A binder for this site has to solve a problem of mixed chemistry. The target, a DNA-binding protein from Mycobacterium sp. (possibly one domain of it), presents strands on which nonpolar side chains lie beside charged ones, next to a loop rich in glycine and proline. A partner must cover the greasy patches while satisfying nearby charges and exposed backbone groups.

Target sequence: MQKALAPEISTWPEENPQLIGSKCASCSAVVFPRQDRCPHCSAGGMSEVKLPRKGTLVAWTTQGFAPGAPYIGPAGKDFVPFGVGLVQLDDVVRVEARLTESDPEKLKWGMDVELTMIPFATDAEGNEIITFAFQPA

Starting minibinder, 65 residues: WNIRRMTVRLLDGTTAYIEKDEEKETVKIVFYDKDGNFLELHILKAPMTDDDIIRFVRFLGEGQQ

Co-folded model of the target and the binder:
């Protein structure tokens, strides 16, 4: 069975998944993931907003060590380095995420990327854990 | 000259030391674990705001949020 790592942050398993953020009614700031209060102006009028699927790569690196909690993917001897990027979605928000591409010769500032859902872990019951990432577009 | 430094302490005790060079548009991030052992160095060539850097550092150190 496939399960979302964080079902509250995207529309997956709906067709053509989108990330879900919040938009502040007071100052129009958009944030990801959803929050009850605006980090820009501290107001509480946050509404849900579906984020664009396509963006551009602002920055990237390779993750060479297993993160601390709450990371549940492979660790220790099973850890496999993966790409990590900062992705600009339209003029709206920047999102940090895994990249499906980690080769530094194939990644460049400003390249087009698109949201994809990938398996990254298996839980104790054998379920495949799905998370979001960005792939070259 | 325009080297700015920041420190981010993560929940598990991991510490990130950050040097931002605004002239060269580079960000250097060094991670140490809770015991002070070196974990990893990252050098990013991109125009990142302080908020971008802090969020990116938390993602690297705490994973999928």
């Amino acid at each position: 069975m496939q399960k979302a790592l964080a079902p509250e942050i995207s529309t997956w398993p709906e067709e053509n998944p989108q990330l879900i953020g919040s938009k502040c009614a007071s100052c129009s700031a958009v944030v990801f993931p959803r929050q009850d209060r605006c980090p820009h102006c501290s107001a509480g009028g946050m509404s849900e907003v579906k984020l664009p699927r396509k963006g551009t790569l602002v920055a990237w690196t390779t993750q060479g060590f297993a993160p601390g909690a709450p990371y549940i993917g492979p660790a220790g001897k099973d850890f496999v380095p993966f790409g990590v990027g900062l992705v600009q979605l339209d003029d709206v928000v920047r999102v940090e995420a895994r990249l499906t591409e980690s080769d530094p010769e194939k990644l460049k500032w400003g390249m087009d990327v698109e949201l994809t859902m990938i398996p990254f872990a298996t839980d104790a019951e054998g379920n495949e854990i799905i998370t979001f990432a960005f792939q070259p577009a | 000259w325009n080297i700015r430094r920041m420190t981010v302490r993560l929940l598990d005790g991991t510490t990130a030391y950050i040097e931002k060079d605004e002239e060269k548009e580079t960000v250097k991030i060094v991670f140490y674990d809770k015991d002070g052992n070196f974990l990893e160095l990252h050098i990013l060539k991109a125009p990142m705001t302080d908020d971008d850097i802090i969020r990116f550092v938390r993602f690297l150190g705490e994973g999928q949020q």

All structures and binding outcomes here are computed estimates that have not been tested by experiment.

Initially, the binder's helix sets Phe56, Phe59 and Leu60 around the target's Val84, while its Asp52 and Arg55 form salt bridges with the target's Arg94 and Glu96. The binder's fourth strand runs past target residues Val58 to Phe65, and its tail meets the target's Pro70 and Tyr71. Every mutation is made in the binder, and each variant is compared with the template, the best design so far.

## Variant 1: positions 31 and 63

Problem: If the template acquires p.Phe31Gln and p.Gly63Pro, which way does predicted binding move?

Solution: Probably nowhere. On the third strand, Gln31 touches the target's Phe65 as phenylalanine does. In the tail, Pro63 packs against the target's Pro67, Tyr71 and Phe82, where glycine makes little contact. However, binder Gly61 loses its backbone hydrogen bond to target Gly68, so gains and losses may cancel. The template stays.

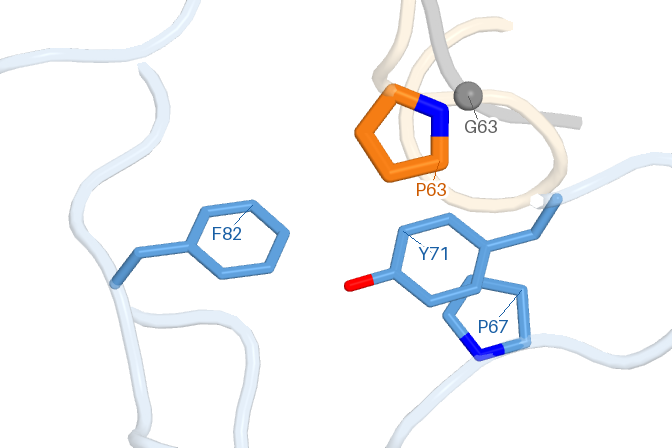
The p.Gly63Pro site, with the old residue in gray, the new one in orange and the target's Pro67, Tyr71 and Phe82 in blue. In every panel, a dashed line is a polar contact in that particular model; some don't hold up in repeat predictions, and the text doesn't count them.

## Variant 2: position 45

Problem: Would p.Lys45Arg make modeled binding worse or better?

Solution: Neither. Both positively charged side chains only graze the target's Trp109 from the fourth strand, so the swap probably has little to act on. It is not kept.

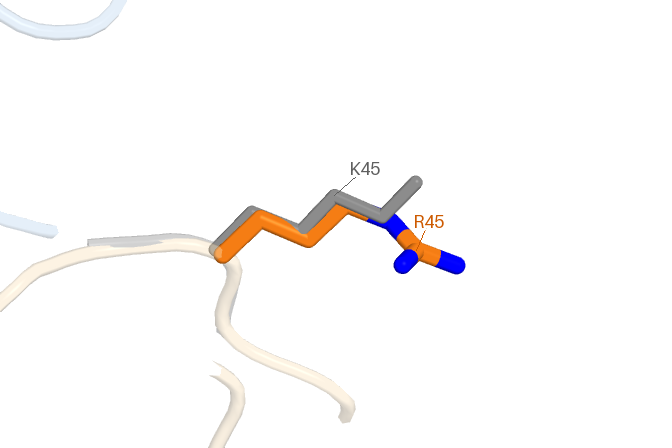
The p.Lys45Arg site, with no target residue near enough to draw.

## Variant 3: position 40

Problem: How would you characterize the predicted outcome of p.Glu40Ser?

Solution: Essentially unchanged binding. Glu40, on the fourth strand, hydrogen-bonds to the backbone of target Gly64 and packs against Gly64 and Phe65. The shorter serine keeps only the Phe65 contact, but binder His42 gains a bond to the backbone of target Thr62, which may compensate. The template retains Glu40.

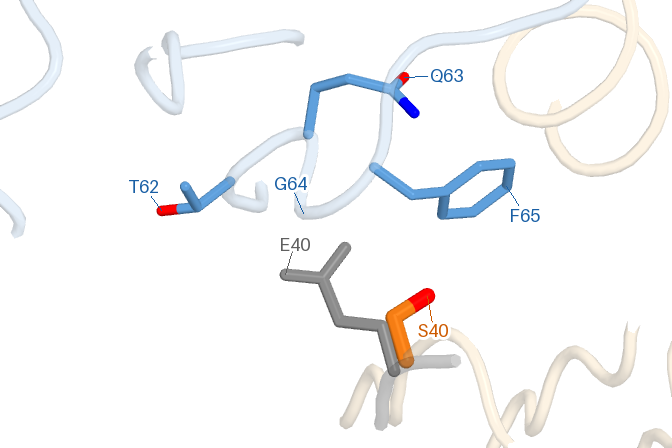
The p.Glu40Ser mutation beside target residues Thr62 to Phe65.

## Variant 4: positions 47 and 65

Problem: With p.Pro47Met and p.Gln65Val, is this expected to be a worse binder than the template?

Solution: No, about the same. Loop position 47 trades packing on the target's Trp109 for a backbone hydrogen bond to its Arg94. At the binder's tip, Val65 gives up glutamine's contact with target Pro70. Neither lost contact seems essential, and neither mutation is kept.

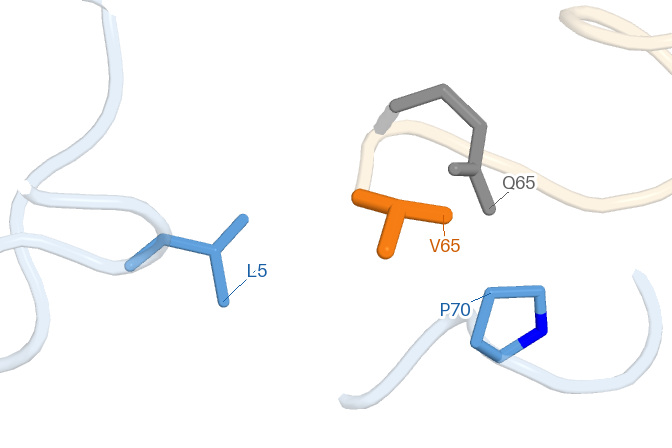
The p.Gln65Val mutation with the target's Leu5 and Pro70.

## Variant 5: positions 48 and 59

Problem: What is the predicted effect of p.Met48Tyr with p.Phe59Tyr?

Solution: Negative. In the template, loop residue Met48 rests on the target's Leu86, and helix residue Phe59 on its Val84, Glu96 and Ala97. The variant cannot be placed reliably on the target. Extra bulk or a buried hydroxyl could be responsible, at either position. Both mutations are dropped.

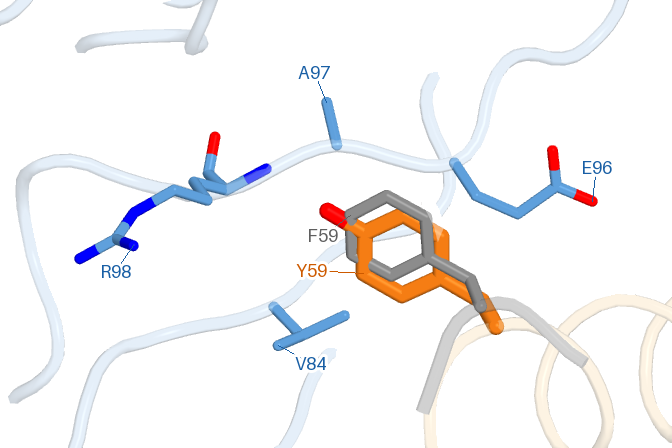
The p.Phe59Tyr mutation among the target's Val84, Glu96, Ala97 and Arg98.

## Variant 6: position 47

Problem: If the template acquires p.Pro47Trp, in which direction does computed binding go?

Solution: It stays roughly flat. Like methionine, tryptophan exchanges the contact with target Trp109 for a backbone hydrogen bond to target Arg94. That bond uses no side-chain atoms from the binder, which may explain why such different residues fare alike. Pro47 remains.

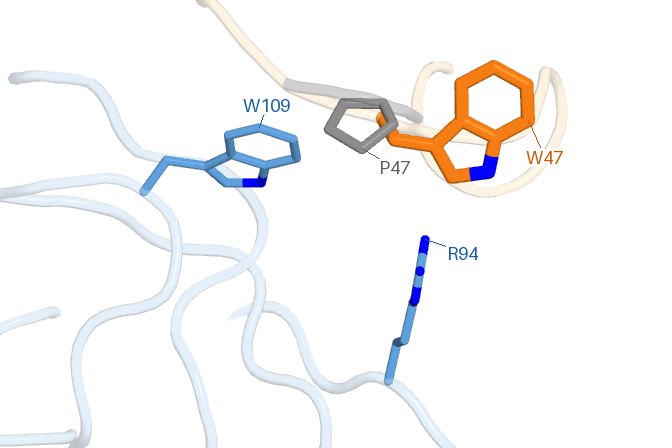
The p.Pro47Trp mutation with the target's Arg94 and Trp109.

## Variant 7: positions 46 and 64

Problem: Would p.Ala46Met with p.Gln64Phe make predicted binding worse or better?

Solution: Worse. The template's small Ala46, on the fourth strand, fits against the target's Val58 and Ala59. Its tail residue Gln64 touches the target's Leu5, Tyr71 and Phe120 and hydrogen-bonds to the Pro70 backbone. The variant's placement is uncertain, but methionine might crowd the strand, and a phenylalanine ring cannot supply that bond. The pair is discarded.

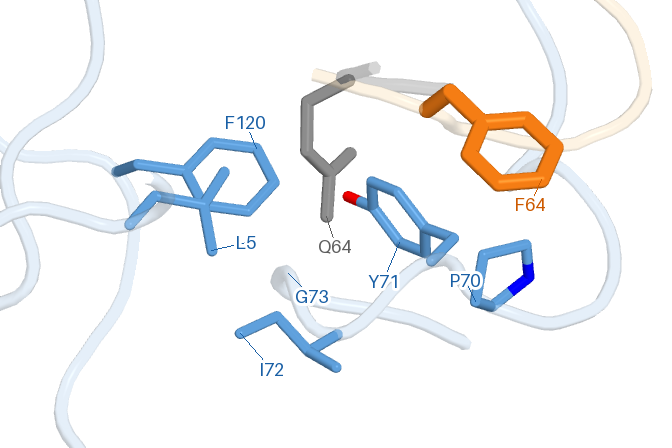
The p.Gln64Phe mutation near the target's Leu5, Pro70, Tyr71 and Phe120.

## Variant 8: positions 61 and 63

Problem: Characterize the modeled outcome of p.Gly61Gln with p.Gly63Ile.

Solution: Severely impaired binding. In the template, Gly61 near the helix end makes a backbone hydrogen bond with target Gly68, and Gly63 skims target Pro67 and Tyr71. No dependable arrangement emerges for the variant. Glycine permits close approaches and unusual backbone angles, which may matter here, although position 63 accepts proline in variant 1. Both glycines stay.

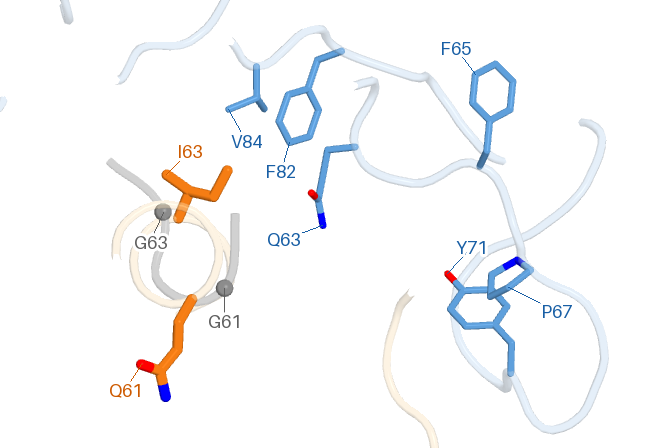
The p.Gly61Gln and p.Gly63Ile mutations near the target's Gln63, Phe65, Pro67, Tyr71 and Phe82.

## Variant 9: position 39

Problem: Is the binder predicted to be worse than the template after p.Leu39Phe?

Solution: Yes, far worse. Leu39, on the fourth strand, packs against the target's Phe65. A second aromatic ring might seem a natural partner, yet the variant finds no convincing binding position. The rigid ring may not fit the space that leucine fills. Leu39 is retained.

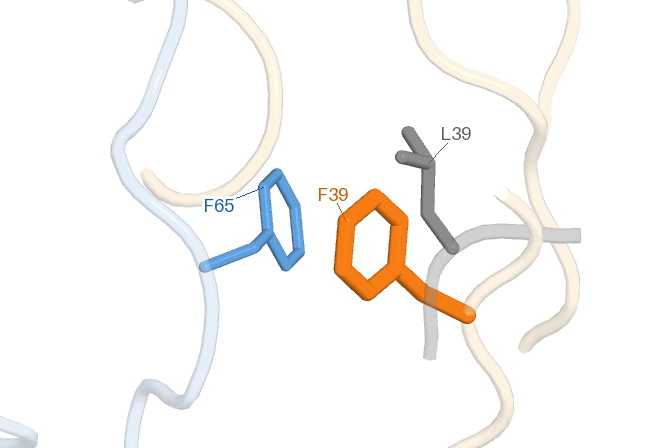
The p.Leu39Phe variant laid onto the template's pose, beside the target's Phe65.

## Variant 10: positions 44 and 45

Problem: How do p.Leu44Phe and p.Lys45Met affect expected binding?

Solution: Negatively. On the fourth strand, Phe44 adds target Trp60 to leucine's contact with target Thr61, while Met45, like lysine, hardly reaches target Trp109. Binder Gln64 gains hydrogen bonds to target Thr131 and Phe132, but binder Ala46 leaves target Val58. The new contacts do not explain the decline, and the template stands.

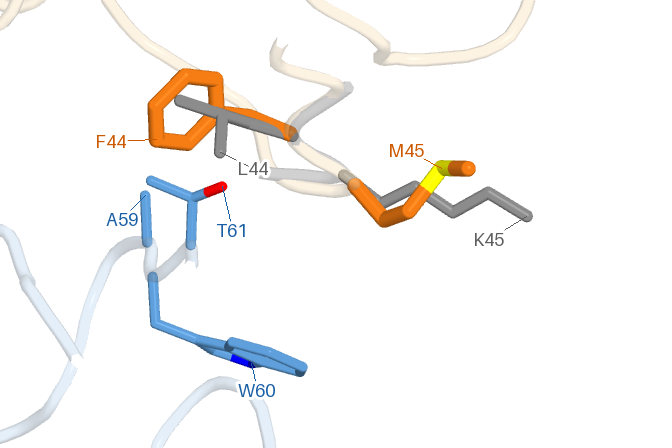
The p.Leu44Phe and p.Lys45Met mutations beside the target's Ala59, Trp60 and Thr61.

## Variant 11: position 52

Problem: If the template acquires p.Asp52Glu, which way does predicted binding move?

Solution: Upward, most likely. This helix position keeps its salt bridge with the target's Arg94 and loses its packing against the target's Leu86. The contacts alone do not account for the gain, though glutamate's extra methylene may ease the charge pairing, and glutamate generally suits helices better than aspartate. This variant becomes the template.

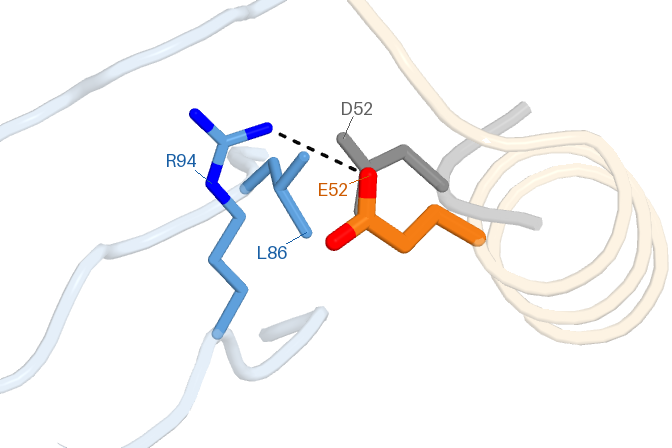
The p.Asp52Glu mutation with the target's Leu86 and Arg94.

## Variant 12: positions 56 and 60

Problem: Would p.Phe56Tyr with p.Leu60Arg make computed binding worse or better?

Solution: Much worse. In the template's helix, Phe56 covers the target's Thr61, Val84, Gly85 and Leu86, and Leu60 packs on its Thr61, Gln63 and Val84. The variant has no trustworthy docked position. Burying a hydroxyl or a charge on this largely nonpolar patch is probably costly, though the two effects cannot be separated. Neither mutation is kept.

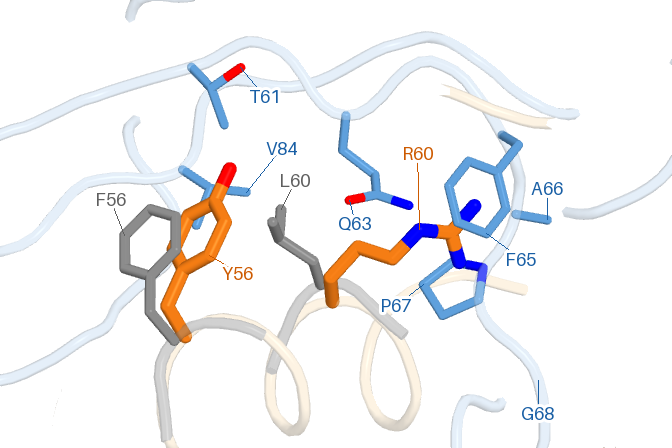
The p.Phe56Tyr and p.Leu60Arg variant laid onto the template's pose, near the target's Thr61, Gln63 and Val84.

## Variant 13: positions 40 and 44

Problem: How would you characterize the predicted outcome of p.Glu40Val with p.Leu44Ile?

Solution: Impaired binding. Val40 still touches the target's Phe65 but loses glutamate's packing and hydrogen bond at target Gly64. Ile44 shifts from the target's Thr61 to its Ala59, and binder Ala46 loses target Val58. A nonpolar residue beside exposed backbone may be unfavorable, but this pair cannot establish that. The template is unchanged.

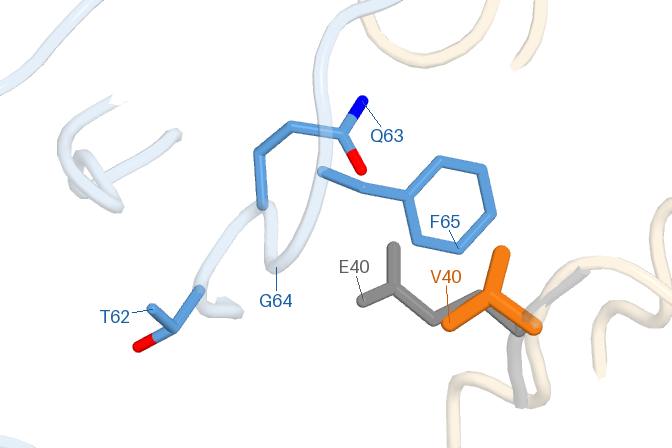
The p.Glu40Val mutation beside target residues Thr62 to Phe65.

## Variant 14: positions 60 and 64

Problem: After p.Leu60Thr and p.Gln64Ile, is the binder expected to be worse than the template?

Solution: Yes, it is. The shorter Thr60 keeps its contacts with target Gln63 and Val84 but no longer reaches target Thr61. Ile64 packs on the target's Leu5, Pro70 and Phe120, losing Tyr71 and the hydrogen bond to the Pro70 backbone. Either loss could matter, and new contacts between binder Asp12 and target Gly68 apparently fail to compensate. Both mutations are dropped.

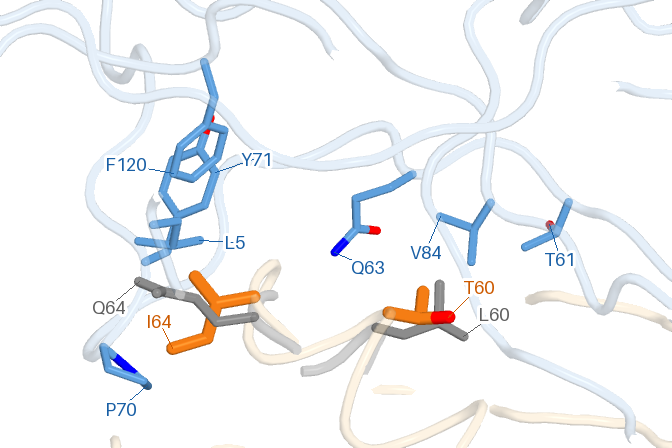
The p.Leu60Thr and p.Gln64Ile mutations among the target's Leu5, Thr61, Gln63, Pro70, Val84 and Phe120.

## Variant 15: positions 31 and 40

Problem: What is the modeled effect of p.Phe31Trp with p.Glu40Asp?

Solution: Neutral. Trp31 takes over the packing against the target's Phe65. Asp40 also touches Phe65 and preserves the hydrogen bond to the backbone of target Gly64, though it packs less against that residue. The main interactions survive, which probably explains the tie. The template stays.

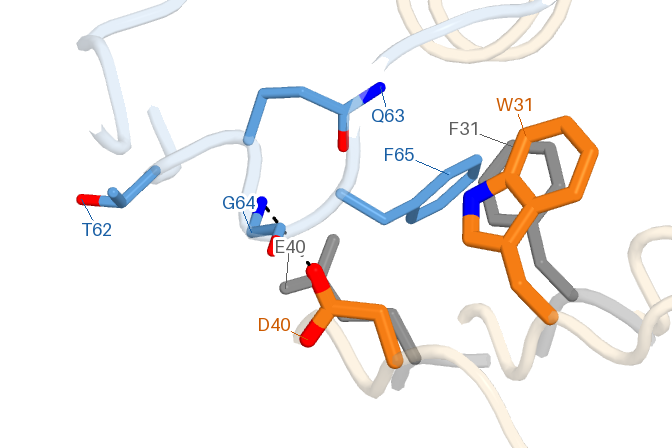
The p.Phe31Trp and p.Glu40Asp mutations beside target residues Thr62 to Phe65.

## Variant 16: position 40

Problem: If the template acquires p.Glu40Phe, where does predicted binding go?

Solution: Downward, most likely. The ring packs against the target's Gly64 and Phe65 but cannot hydrogen-bond to the Gly64 backbone. Serine also lacks that bond without a clear penalty, so its loss is not the whole explanation. The results with serine, aspartate and valine suggest a broader preference for polar side chains here. Glu40 remains.

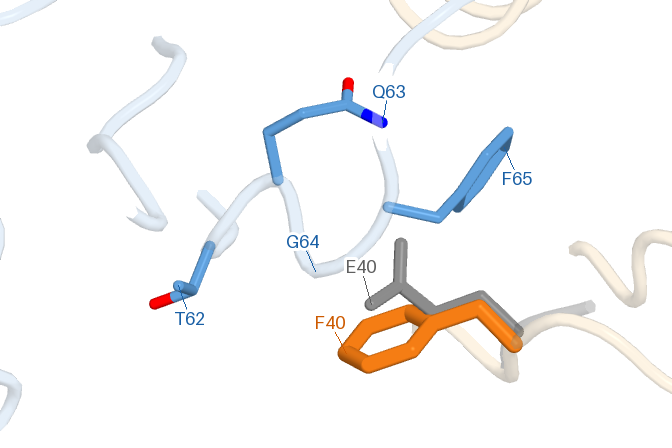
The p.Glu40Phe mutation beside target residues Thr62 to Phe65.

## Variant 17: position 44

Problem: Would p.Leu44Phe alone make modeled binding worse or better?

Solution: Worse. The ring touches the target's Ala59 in place of leucine's partner Thr61, and binder Gln64 loses target Leu5. Both variants carrying Phe44 decline despite different contacts, suggesting that an aromatic ring is too bulky between these strands. It is not kept.

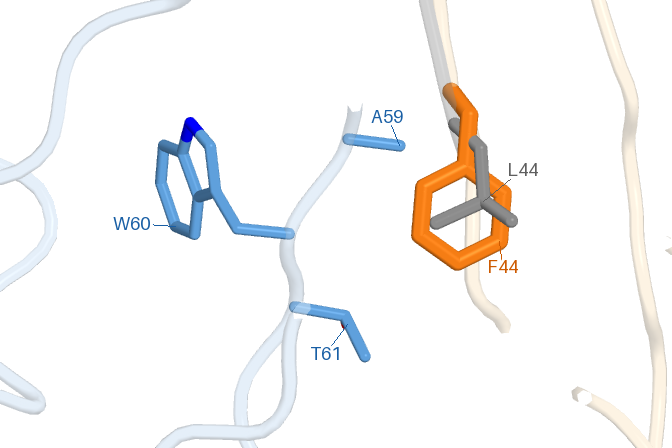
The p.Leu44Phe mutation beside the target's Ala59, Trp60 and Thr61.

## Variant 18: position 62

Problem: Characterize the predicted outcome of p.Glu62Tyr.

Solution: Improved binding. At the helix end, Glu62 packs on the target's Ala69 and Pro70 and makes a backbone hydrogen bond with its Tyr71. Tyrosine keeps only Pro70, but aromatic rings pair well with proline. The tail also resettles: binder Gln64 leaves target Leu5, bonds to the backbone of target Ile72 and touches target Phe120, while binder Gln65 reaches target Ile9. These changes may outweigh the losses, which include binder Gly61's bond to target Gly68. This variant becomes the template.

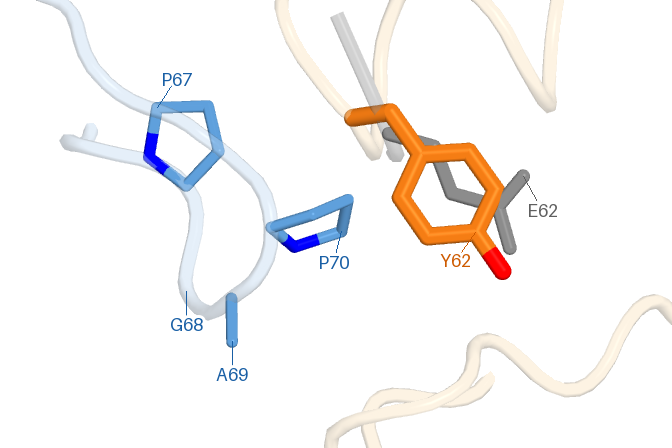
The p.Glu62Tyr mutation beside target residues Pro67 to Pro70.

## Variant 19: positions 1 and 44

Problem: With p.Trp1Ser and p.Leu44Ile, is this predicted to be a worse binder than the template?

Solution: No, a better one. Neither tryptophan nor serine at the binder's N-terminus holds a lasting target contact. The branched Ile44, well suited to a strand, moves from the target's Thr61 to its Ala59, which binder Ala46 now also touches. A snugger fit is plausible, but neither mutation is tested alone, and Ile44 also appears in the poorer variant 13. Both are carried forward.

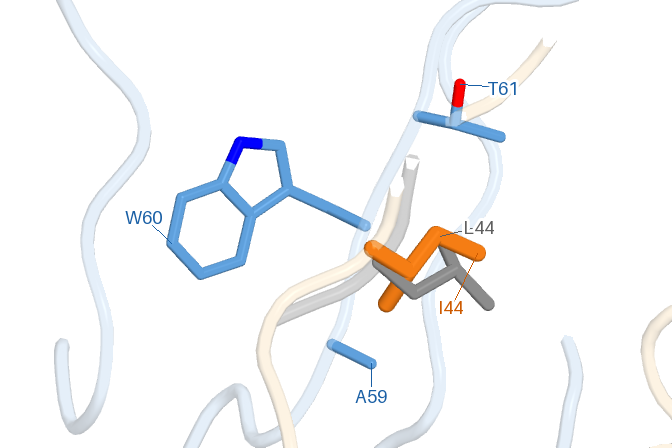
The p.Leu44Ile mutation beside the target's Ala59, Trp60 and Thr61.

## What this target asks of a binder

The best design carries p.Trp1Ser, p.Leu44Ile, p.Asp52Glu and p.Glu62Tyr. It is predicted to bind far better than the starting design, with a confidently modeled interface.

Final sequence: SNIRRMTVRLLDGTTAYIEKDEEKETVKIVFYDKDGNFLELHIIKAPMTDDEIIRFVRFLGYGQQ

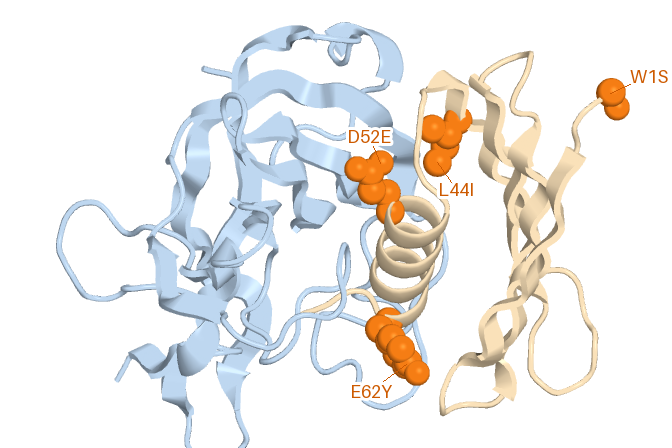
The final complex, with the target in pale blue, the binder in pale orange and side chains that differ from the start as orange spheres.

The predictions favor a nonpolar center, with binder Met48, Phe56, Phe59 and Leu60 covering the target's Val84, Leu86 and their neighbors. Beside it, binder Glu52 and Arg55 pair with target Arg94 and Glu96, and glutamate is preferred to aspartate at 52.

Along the binder's fourth strand, the models favor leucine at 39 against target Phe65, a polar residue at 40 near target Gly64, and compact side chains such as Ile44 and Ala46 against target Ala59, with His42 bonding to target Thr61. At the target's loop, they favor binder Tyr62 on Pro70, with binder Gln64 bonding to the backbone. Binder positions 31, 45 and 47 appear tolerant.

The clearest predicted liability is phenylalanine at binder position 39, 40 or 44. Paired mutations also caution, less specifically, against adding hydroxyls or charge to the nonpolar center, making Gln64 nonpolar, or replacing Gly61 and Gly63 together.